# Designing a nanobody against a bacterial ketopantoate reductase family protein

Target: MVNVGINQTSAILRAPYNVFQSVPSSYEWAEATMREVVALSQKIGANLTEEDVASFRPILHNMSPNGKTSMLQDVEAGRKTEVEYLAGTVIELGKKYGVSTPINEQLYKIIRIMEDMKTH

Starting nanobody, numbered sequentially: QVQLVESGGGLVQPGGSLRLSCAASGFLLLFDYMYWVRQAPGKGPEWLSHMSLGGKEIKYTDSVKGRFTISRDNAKNTLYLQMNSLKPDDTAVYYCVASVDHDGLYLYWGQGTQVTVSS

Here is the predicted structure of the unmutated complex.
Amino acid sequence: MVNVGINQTSAILRAPYNVFQSVPSSYEWAEATMREVVALSQKIGANLTEEDVASFRPILHNMSPNGKTSMLQDVEAGRKTEVEYLAGTVIELGKKYGVSTPINEQLYKIIRIMEDMKTH
Amino acid sequence: QVQLVESGGGLVQPGGSLRLSCAASGFLLLFDYMYWVRQAPGKGPEWLSHMSLGGKEIKYTDSVKGRFTISRDNAKNTLYLQMNSLKPDDTAVYYCVASVDHDGLYLYWGQGTQVTVSS
């Protein structure tokens, strides 16, 4: 769940962990992204909750401020990211189980554009 | 509230089989990097198996390749290790490990399950 929310948001913002620690709207966006996974979990039978989303906040607060997610590192290096296995999977399962995934849909499009720009 | 709970360990004779389970809660394991790790008495941890995002890439250390199989059930949010052709050298505490990033920057460990291979 954290990979879906934090890694993808950090990639599009080009944001190290300190952005999520100090800019509330950045973390709020990541949490909104994670809530699509929570909704999906209810259909899958994993039954994640808002409490589970909140449980990652202390972990993020303790990460190195200048640290970067693996997806941000891939973007910066011009490498193909794992977006197909994050947003791509959320979108696919959302279609299968009738769960709306608009934030992951936008993240997928943006990240694929960023990848394709590097191969021009 | 992230928890990993291993089960299925026990005493088994050489040549026998066990199936370990790792029940995950507080996250969906299909979106995390998953590992099986064992620690034998007096030894450091040995990273046995790795499953990448979406289960696309699966790797094993040489000592277990061909005998152990990592798998998962996304509906049950559970990781498995099928262990066949067990040897006394496989005696250890077995841990399920999850990582939020493929670089392993943040790790969640289960409490472990004991596997003892003895006649």
């Amino acid at each position: 769940m954290v990979n879906v929310g934090i890694n993808q948001t950090s990639a599009i913002l080009r944001a190290p962990y300190n952005v999520f620690q100090s800019v509330p709207s950045s973390y709020e966006w990541a949490e909104a992204t994670m809530r699509e996974v929570v909704a999906l979990s209810q259909k899958i039978g994993a039954n994640l909750t808002e409490e589970d989303v909140a449980s990652f906040r202390p972990i993020l607060h303790n990460m190195s401020p200048n640290g970067k997610t693996s997806m941000l590192q891939d973007v910066e290096a011009g490498r193909k990211t794992e977006v197909e296995y994050l947003a791509g999977t959320v979108i696919e399962l959302g279609k299968k189980y009738g769960v709306s995934t608009p934030i992951n849909e936008q993240l997928y499009k943006i990240i694929r554009i960023m990848e394709d720009m590097k191969t021009h | 509230q992230v928890q990993l709970v291993e089960s299925g360990g026990g005493l088994v004779q050489p040549g026998g089989s066990l199936r370990l389970s790792c029940a995950a809660s507080g996250f969906l394991l299909l979106f995390d990097y998953m590992y099986w790790v064992r620690q034998a008495p007096g030894k450091g941890p040995e990273w046995l198996s790795h499953m990448s995002l979406g289960g696309k890439e699966i790797k094993y250390t040489d000592s277990v390749k061909g005998r152990f199989t990592i798998s998962r059930d996304n509906a049950k949010n559970t990781l498995y290790l099928q262990m066949n052709s067990l040897k006394p050298d496989d005696t250890a505490v077995y841990y399920c490990v999850a990582s939020v990033d493929h670089d392993g920057l943040y790790l969640y460990w289960g409490q472990g399950t004991q596997v003892t291979v003895s006649s």

All structures and binding effects here are model predictions, and experiments could show something different.

## The CDR1 and CDR3 loops

Problem: What happens when the nanobody's Phe27 goes to Ile in CDR1 and Val100 to Pro in CDR3?

Solution: Computed binding goes up. Ile27 grazes target Phe56 as well as Leu48. Pro100 keeps valine's contact with target Val2 and backbone hydrogen bond to Asn3, and now also rests against Asn3. Its ring may steady the loop, though either mutation could be responsible. Nanobody Asp32 loses its hydrogen bond to Asn3. This candidate becomes the parent.

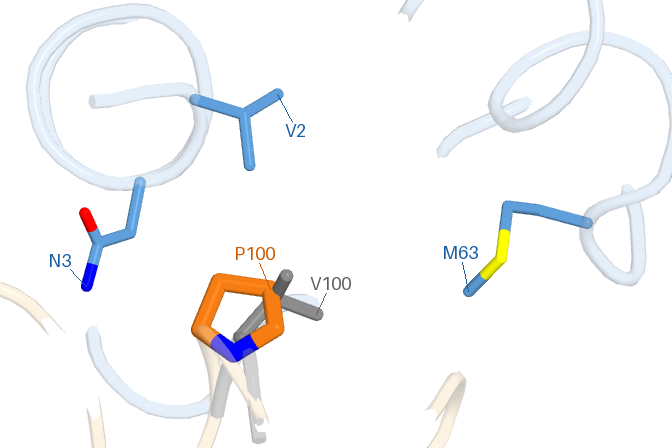
Val100 to Pro near target Val2, Asn3 and Met63, with the old side chain gray, the new one orange and target residues blue. Here and below, any dashes link polar atoms that lie close in one sampled model; a bond that most other predictions lack is treated as absent in the text.

Problem: How do Gly26 to Arg in CDR1 and Tyr108 to Ile in CDR3 fare?

Solution: Predicted binding is sharply reduced, and the candidate cannot be placed reliably. Gly26 lies close to target Leu48, Asp52 and Phe56, where arginine may lack room, while Tyr108 offers a broad ring to target Ile59.

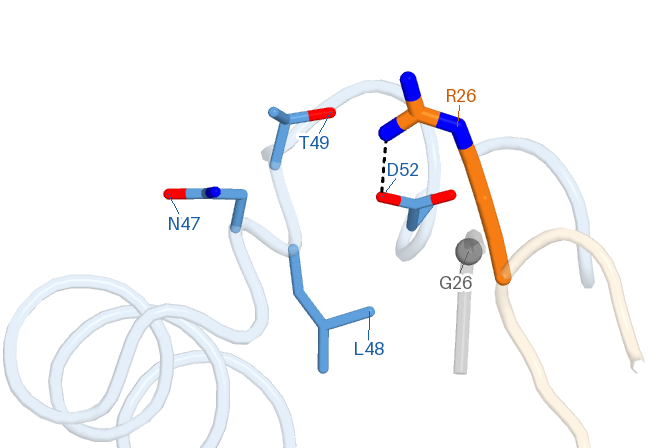
Gly26 to Arg near target Leu48 and Asp52.

Problem: What about Gly26 to Asp, Leu53 to Tyr in CDR2, and Tyr108 to His?

Solution: Computed binding goes far down, leaving the pose uncertain. Aspartate could repel target Asp52, tyrosine may crowd Leu53's place against target Glu82 and Leu86, and histidine is a more polar partner for target Ile59.

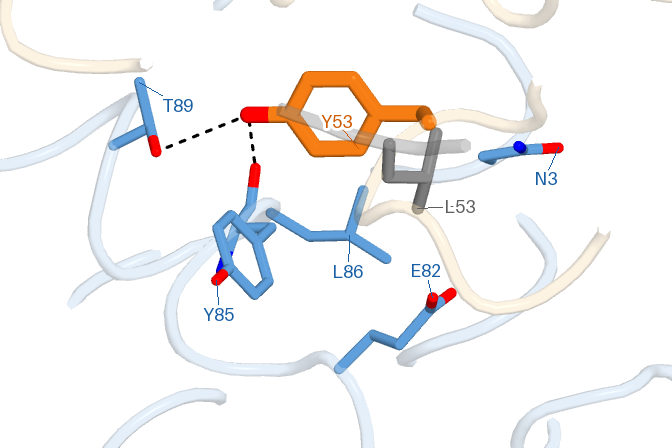
Leu53 to Tyr near target Glu82, Tyr85 and Leu86.

Problem: What follows from Ile27 to Leu, Pro100 to Leu and Tyr108 to Thr?

Solution: Predicted binding is greatly reduced, with no dependable pose. Leucine lacks the rigidity of Pro100 beside target Val2 and Asn3, and threonine offers target Ile59 little surface. Position 27 makes only light contacts, so its part is unclear.

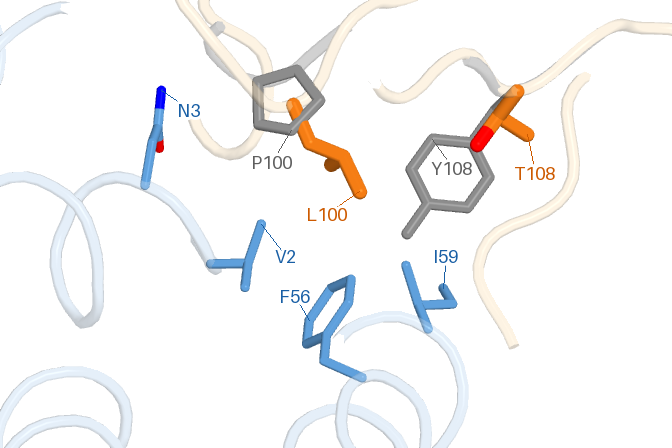
Pro100 to Leu and Tyr108 to Thr, overlaid on the parent's pose near target Val2, Asn3, Phe56 and Ile59.

Problem: How does the parent respond to Leu28 to Glu and Asp32 to Ile in CDR1, plus Asp101 to Asn in CDR3?

Solution: Computed binding drops steeply, and no convincing complex forms. Glutamate puts a charge where Leu28 meets target Ser41, Ala46 and Leu48, a largely nonpolar patch. Asparagine may alter Asp101's hydrogen bonds to target Ser70. Asp32 only brushes target Met1 in this parent.

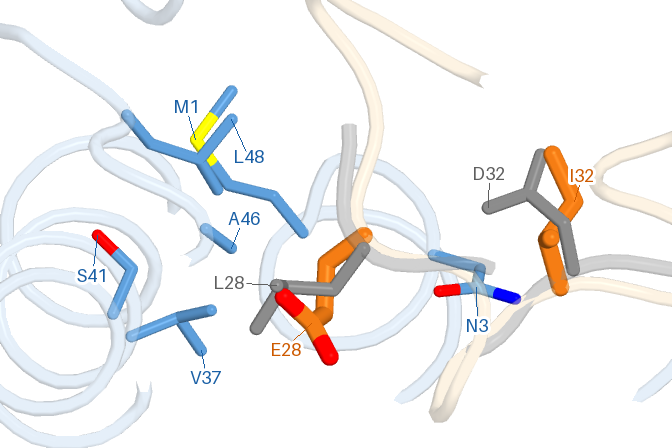
Leu28 to Glu and Asp32 to Ile near target Met1, Ser41, Ala46 and Leu48.

## CDR2 and the neighboring loops

Problem: What comes of Leu53 to Arg, together with Leu105 to Ala and Tyr108 to Phe in CDR3?

Solution: Predicted binding is improved. Arg53 keeps leucine's contacts with target Glu82 and Leu86, reaches Tyr85 and forms a salt bridge with Glu82. Its long stem and charged tip seem suited to this mixed surface. Phe108 touches target Phe56 as well as Ile59, whereas Ala105 largely gives up target Tyr17 and Met63. Nanobody Asp32 regains its bond to target Asn3. No mutation can claim the gain alone, and all three pass into the new parent.

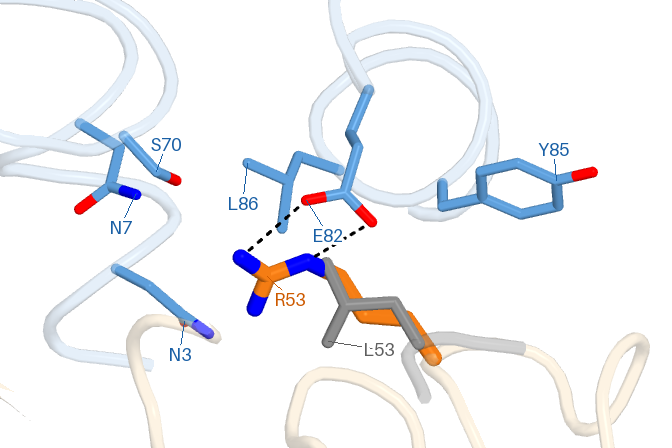
Leu53 to Arg near target Glu82, Tyr85 and Leu86.

Problem: Where do Ile27 to Phe, Arg53 to Leu and Leu107 to Ala in CDR3 lead?

Solution: Computed binding goes down. Leu53 still touches target Glu82, Tyr85 and Leu86 but cannot form the salt bridge, a plausible cost. Phe27 loses the light touch on target Phe56, and nanobody Asp32's bond to Asn3 disappears. Neither residue at 107 makes lasting target contact.

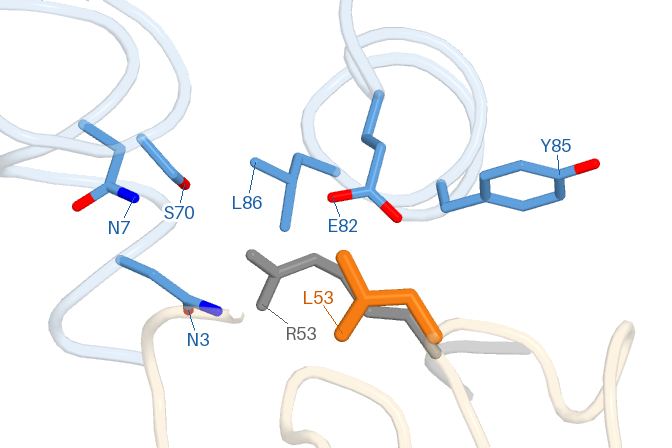
Arg53 to Leu near target Glu82, Tyr85 and Leu86.

Problem: What is the effect of Ile27 to Thr with Pro100 to Val?

Solution: Predicted binding is much reduced, and the pose becomes unreliable. Threonine brings a hydroxyl near nonpolar target Leu48 and Phe56, while valine may loosen the loop at target Asn3. The starting design binds in the model with Val100, so context probably matters.

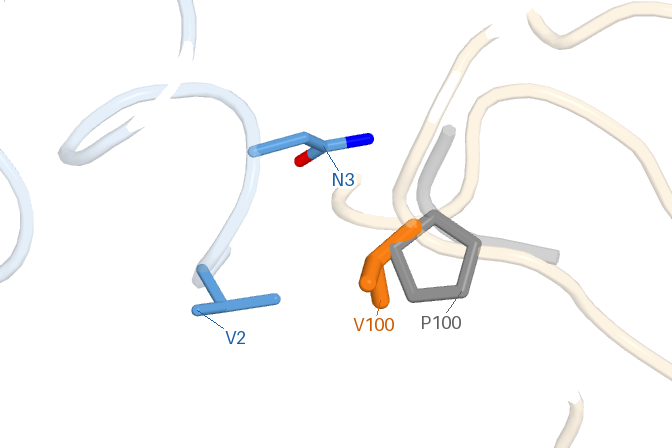
Pro100 to Val, overlaid on the parent's pose near target Val2 and Asn3.

Problem: How do Ile27 to Val and Tyr33 to Trp in CDR1 combine with Tyr106 to Thr in CDR3?

Solution: Computed binding falls a long way, with no trustworthy placement. Tryptophan lacks the hydroxyl that Tyr33 can offer target Glu82, and threonine is probably too short to replace Tyr106 against target Val2 and Met63. Valine trims an already light contact.

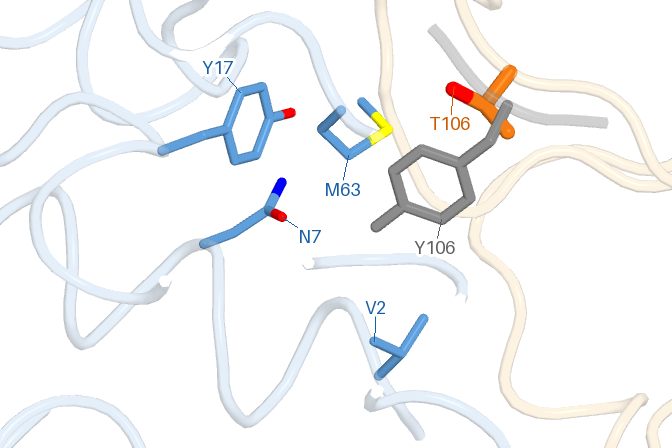
Tyr106 to Thr, overlaid on the parent's pose near target Val2 and Met63.

Problem: What do Lys56 to Gly in CDR2 and Tyr106 to Phe do?

Solution: Predicted binding is strongly reduced. In the parent, Lys56 lies against target Tyr85 and Tyr106 against Val2 and Met63, but neither replacement holds a steady contact. Glycine has no side chain to offer; why the similar phenylalanine disengages is not clear from the contacts.

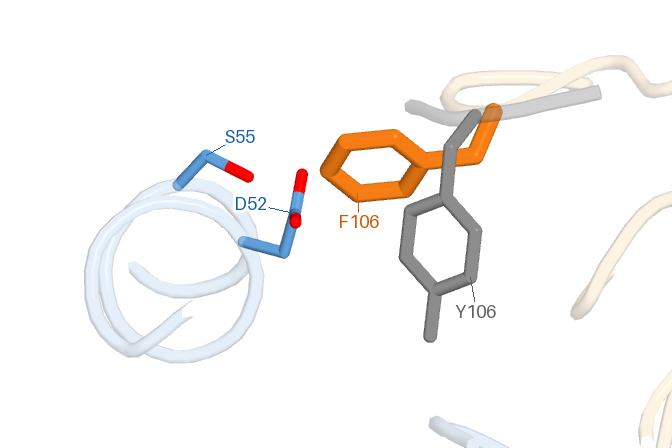
Tyr106 to Phe near target Asp52 and Ser55, with the parent overlaid on the new pose.

Problem: What if Tyr33 goes to Leu and Gly54 to Pro in CDR2?

Solution: Computed binding goes down sharply, and the pose is left in doubt. Leucine cannot reproduce Tyr33's hydrogen bond to target Glu82. Gly54 merely skims target Tyr85, but proline could distort the loop next to Arg53.

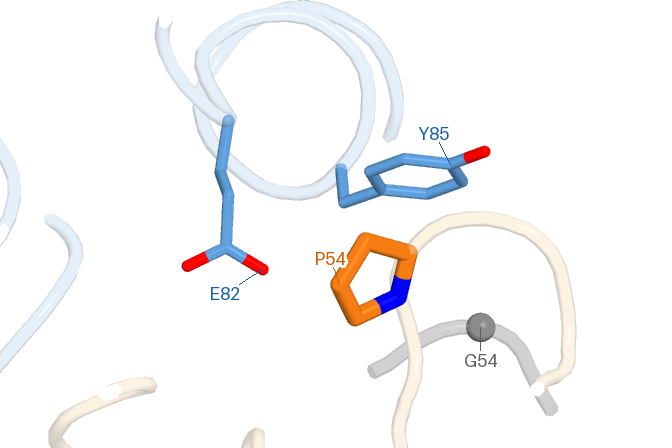
Gly54 to Pro, overlaid on the parent's pose near target Glu82 and Tyr85.

## The polar tip of CDR3 and the CDR1 contacts

Problem: How does Gly26 to Asp fare alongside Asp103 to Glu in CDR3?

Solution: Predicted binding is heavily reduced, without a credible pose. Aspartate again puts a negative charge near target Asp52. Glutamate keeps Asp103's charge, but its extra length may spoil the hydrogen bond to target Gln73.

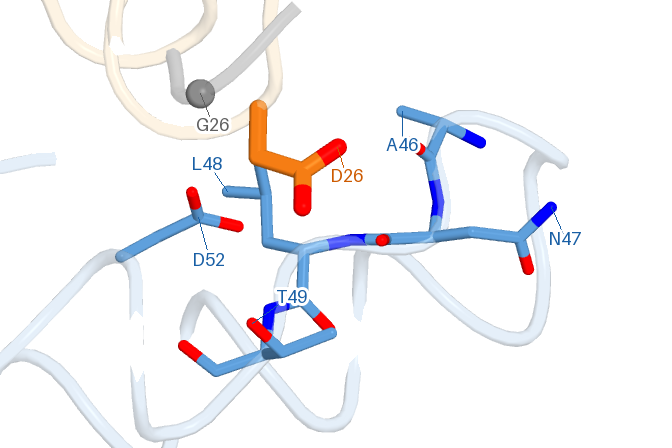
Gly26 to Asp, overlaid on the parent's pose near target Leu48 and Asp52.

Problem: What results from Lys56 to Asp, Asp101 to Thr and Asp103 to Glu?

Solution: Computed binding plunges, and the nanobody finds no clear position. Asp101 hydrogen-bonds to target Asn7 and to Ser70's side chain and backbone, a network threonine is unlikely to match. Asp56 lacks lysine's long stem for target Tyr85, and Glu103 may overshoot target Gln73.

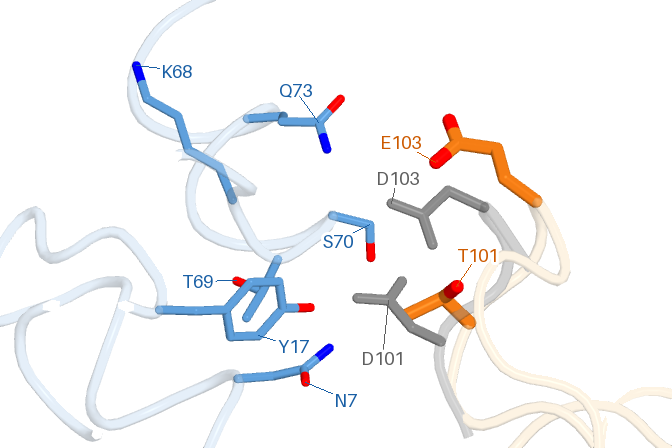
Asp101 to Thr and Asp103 to Glu, overlaid on the parent's pose near target Asn7, Ser70 and Gln73.

Problem: And Asp101 to Leu with Asp103 to Gly?

Solution: Predicted binding is reduced. Leu101 trades the hydrogen bonds to target Asn7 and Ser70 for nonpolar contacts with Val2, Ile6 and Met63, while Gly103 lets go of Gln73. Nanobody Tyr106 also loses target Val2. The new packing apparently does not repay these losses.

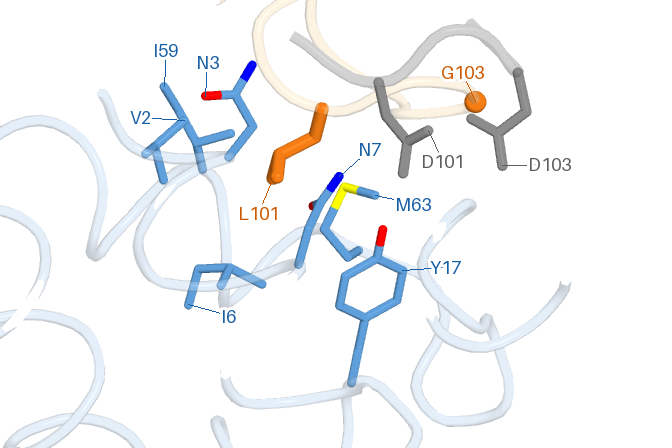
Asp101 to Leu and Asp103 to Gly near target Val2, Ile6, Asn7 and Met63.

Problem: What happens with Ile27 to Phe, Arg53 to Leu and Pro100 to Val together?

Solution: Computed binding goes far down, with no settled pose. The candidate gives up the salt bridge to target Glu82 and the rigid proline beside target Asn3. All three residues occur in the starting design, however, so contacts alone do not explain the lost pose.

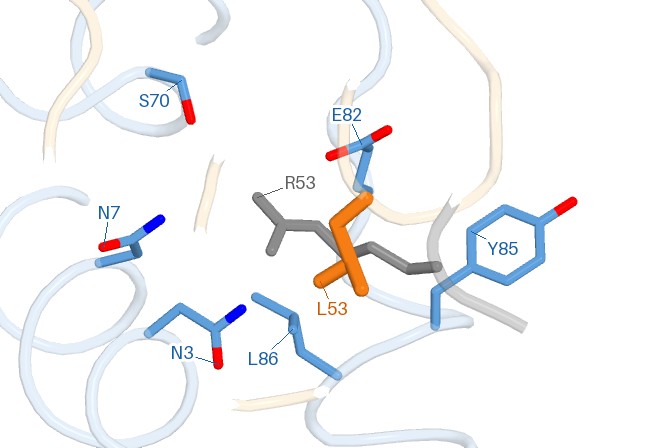
Arg53 to Leu near target Glu82, Tyr85 and Leu86.

Problem: What about Gly26 to Tyr and Phe31 to Gly in CDR1, with Tyr106 to Leu?

Solution: Predicted binding is severely reduced, and no reliable complex emerges. Phe31 nestles among target Val4, Val37, Leu86, Thr89 and Val90, so glycine probably leaves a hydrophobic cavity unfilled. Tyr26 adds bulk near target Asp52, and Leu106 removes the ring against target Val2 and Met63.

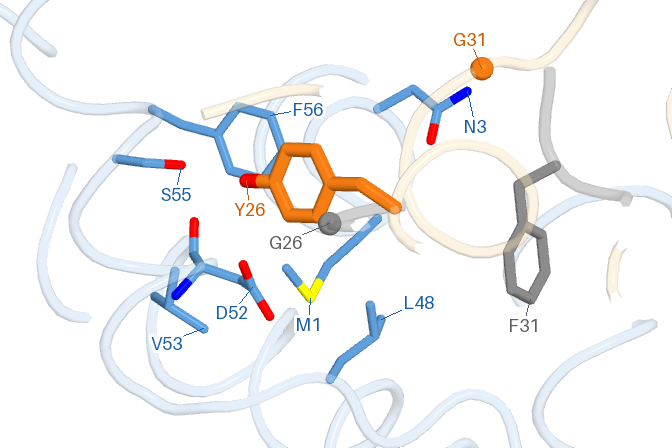
Phe31 to Gly and Gly26 to Tyr, overlaid on the parent's pose near target Asn3, Leu48, Asp52 and Phe56.

Problem: How do Leu28 to Ile and Phe108 to Ile compare with the parent?

Solution: Computed binding goes down. Ile28 keeps target Ser41, Ile44 and Leu48, exchanging Val37 for Ala46. Ile108 loses target Phe56 and Ile59, suggesting that an aromatic ring reaches them better. Nanobody Tyr106 picks up Phe56, but His102 loses its hydrogen bond to target Ser70.

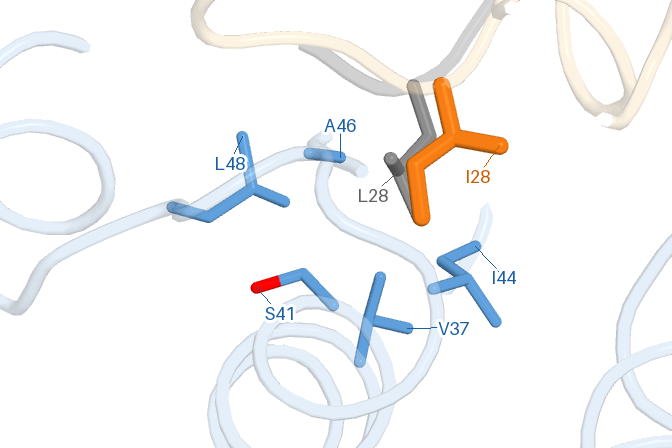
Leu28 to Ile near target Val37, Ser41, Ile44, Ala46 and Leu48.

## The whole interface

The best design carries Phe27 to Ile, Leu53 to Arg, Val100 to Pro, Leu105 to Ala and Tyr108 to Phe. Its predicted binding is greatly improved over the start, and its modelled interface is confident.

Final nanobody: QVQLVESGGGLVQPGGSLRLSCAASGILLLFDYMYWVRQAPGKGPEWLSHMSRGGKEIKYTDSVKGRFTISRDNAKNTLYLQMNSLKPDDTAVYYCVASPDHDGAYLFWGQGTQVTVSS

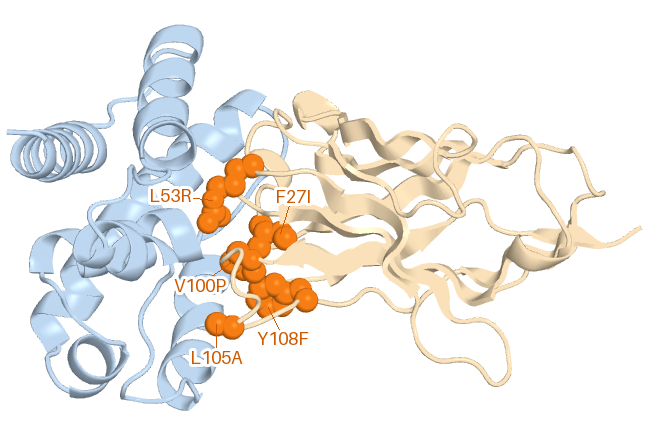
The final complex, with the target pale blue, the nanobody pale orange and side chains that differ from the start as orange spheres.

Because every candidate combines mutations, preferences at single positions are inferences. The predictions favor hydrophobic side chains on the target's nonpolar patches: Phe31 among Val4, Val37 and Leu86, Leu28 against Ile44 and Leu48, Tyr106 on Val2 and Met63, and Phe108 on Phe56 and Ile59. They also favor a rigid Pro100 beside target Asn3, with Ile27 in CDR1.

For the polar contacts, they favor Arg53 and Tyr33 at target Glu82, Lys56 along target Tyr85, and Asp101, His102 and Asp103 hydrogen-bonding around target Asn7, Ser70 and Gln73. They argue against adding bulk or charge at Gly26, placing a charge at 28, removing the aromatic rings or replacing the CDR3 aspartates.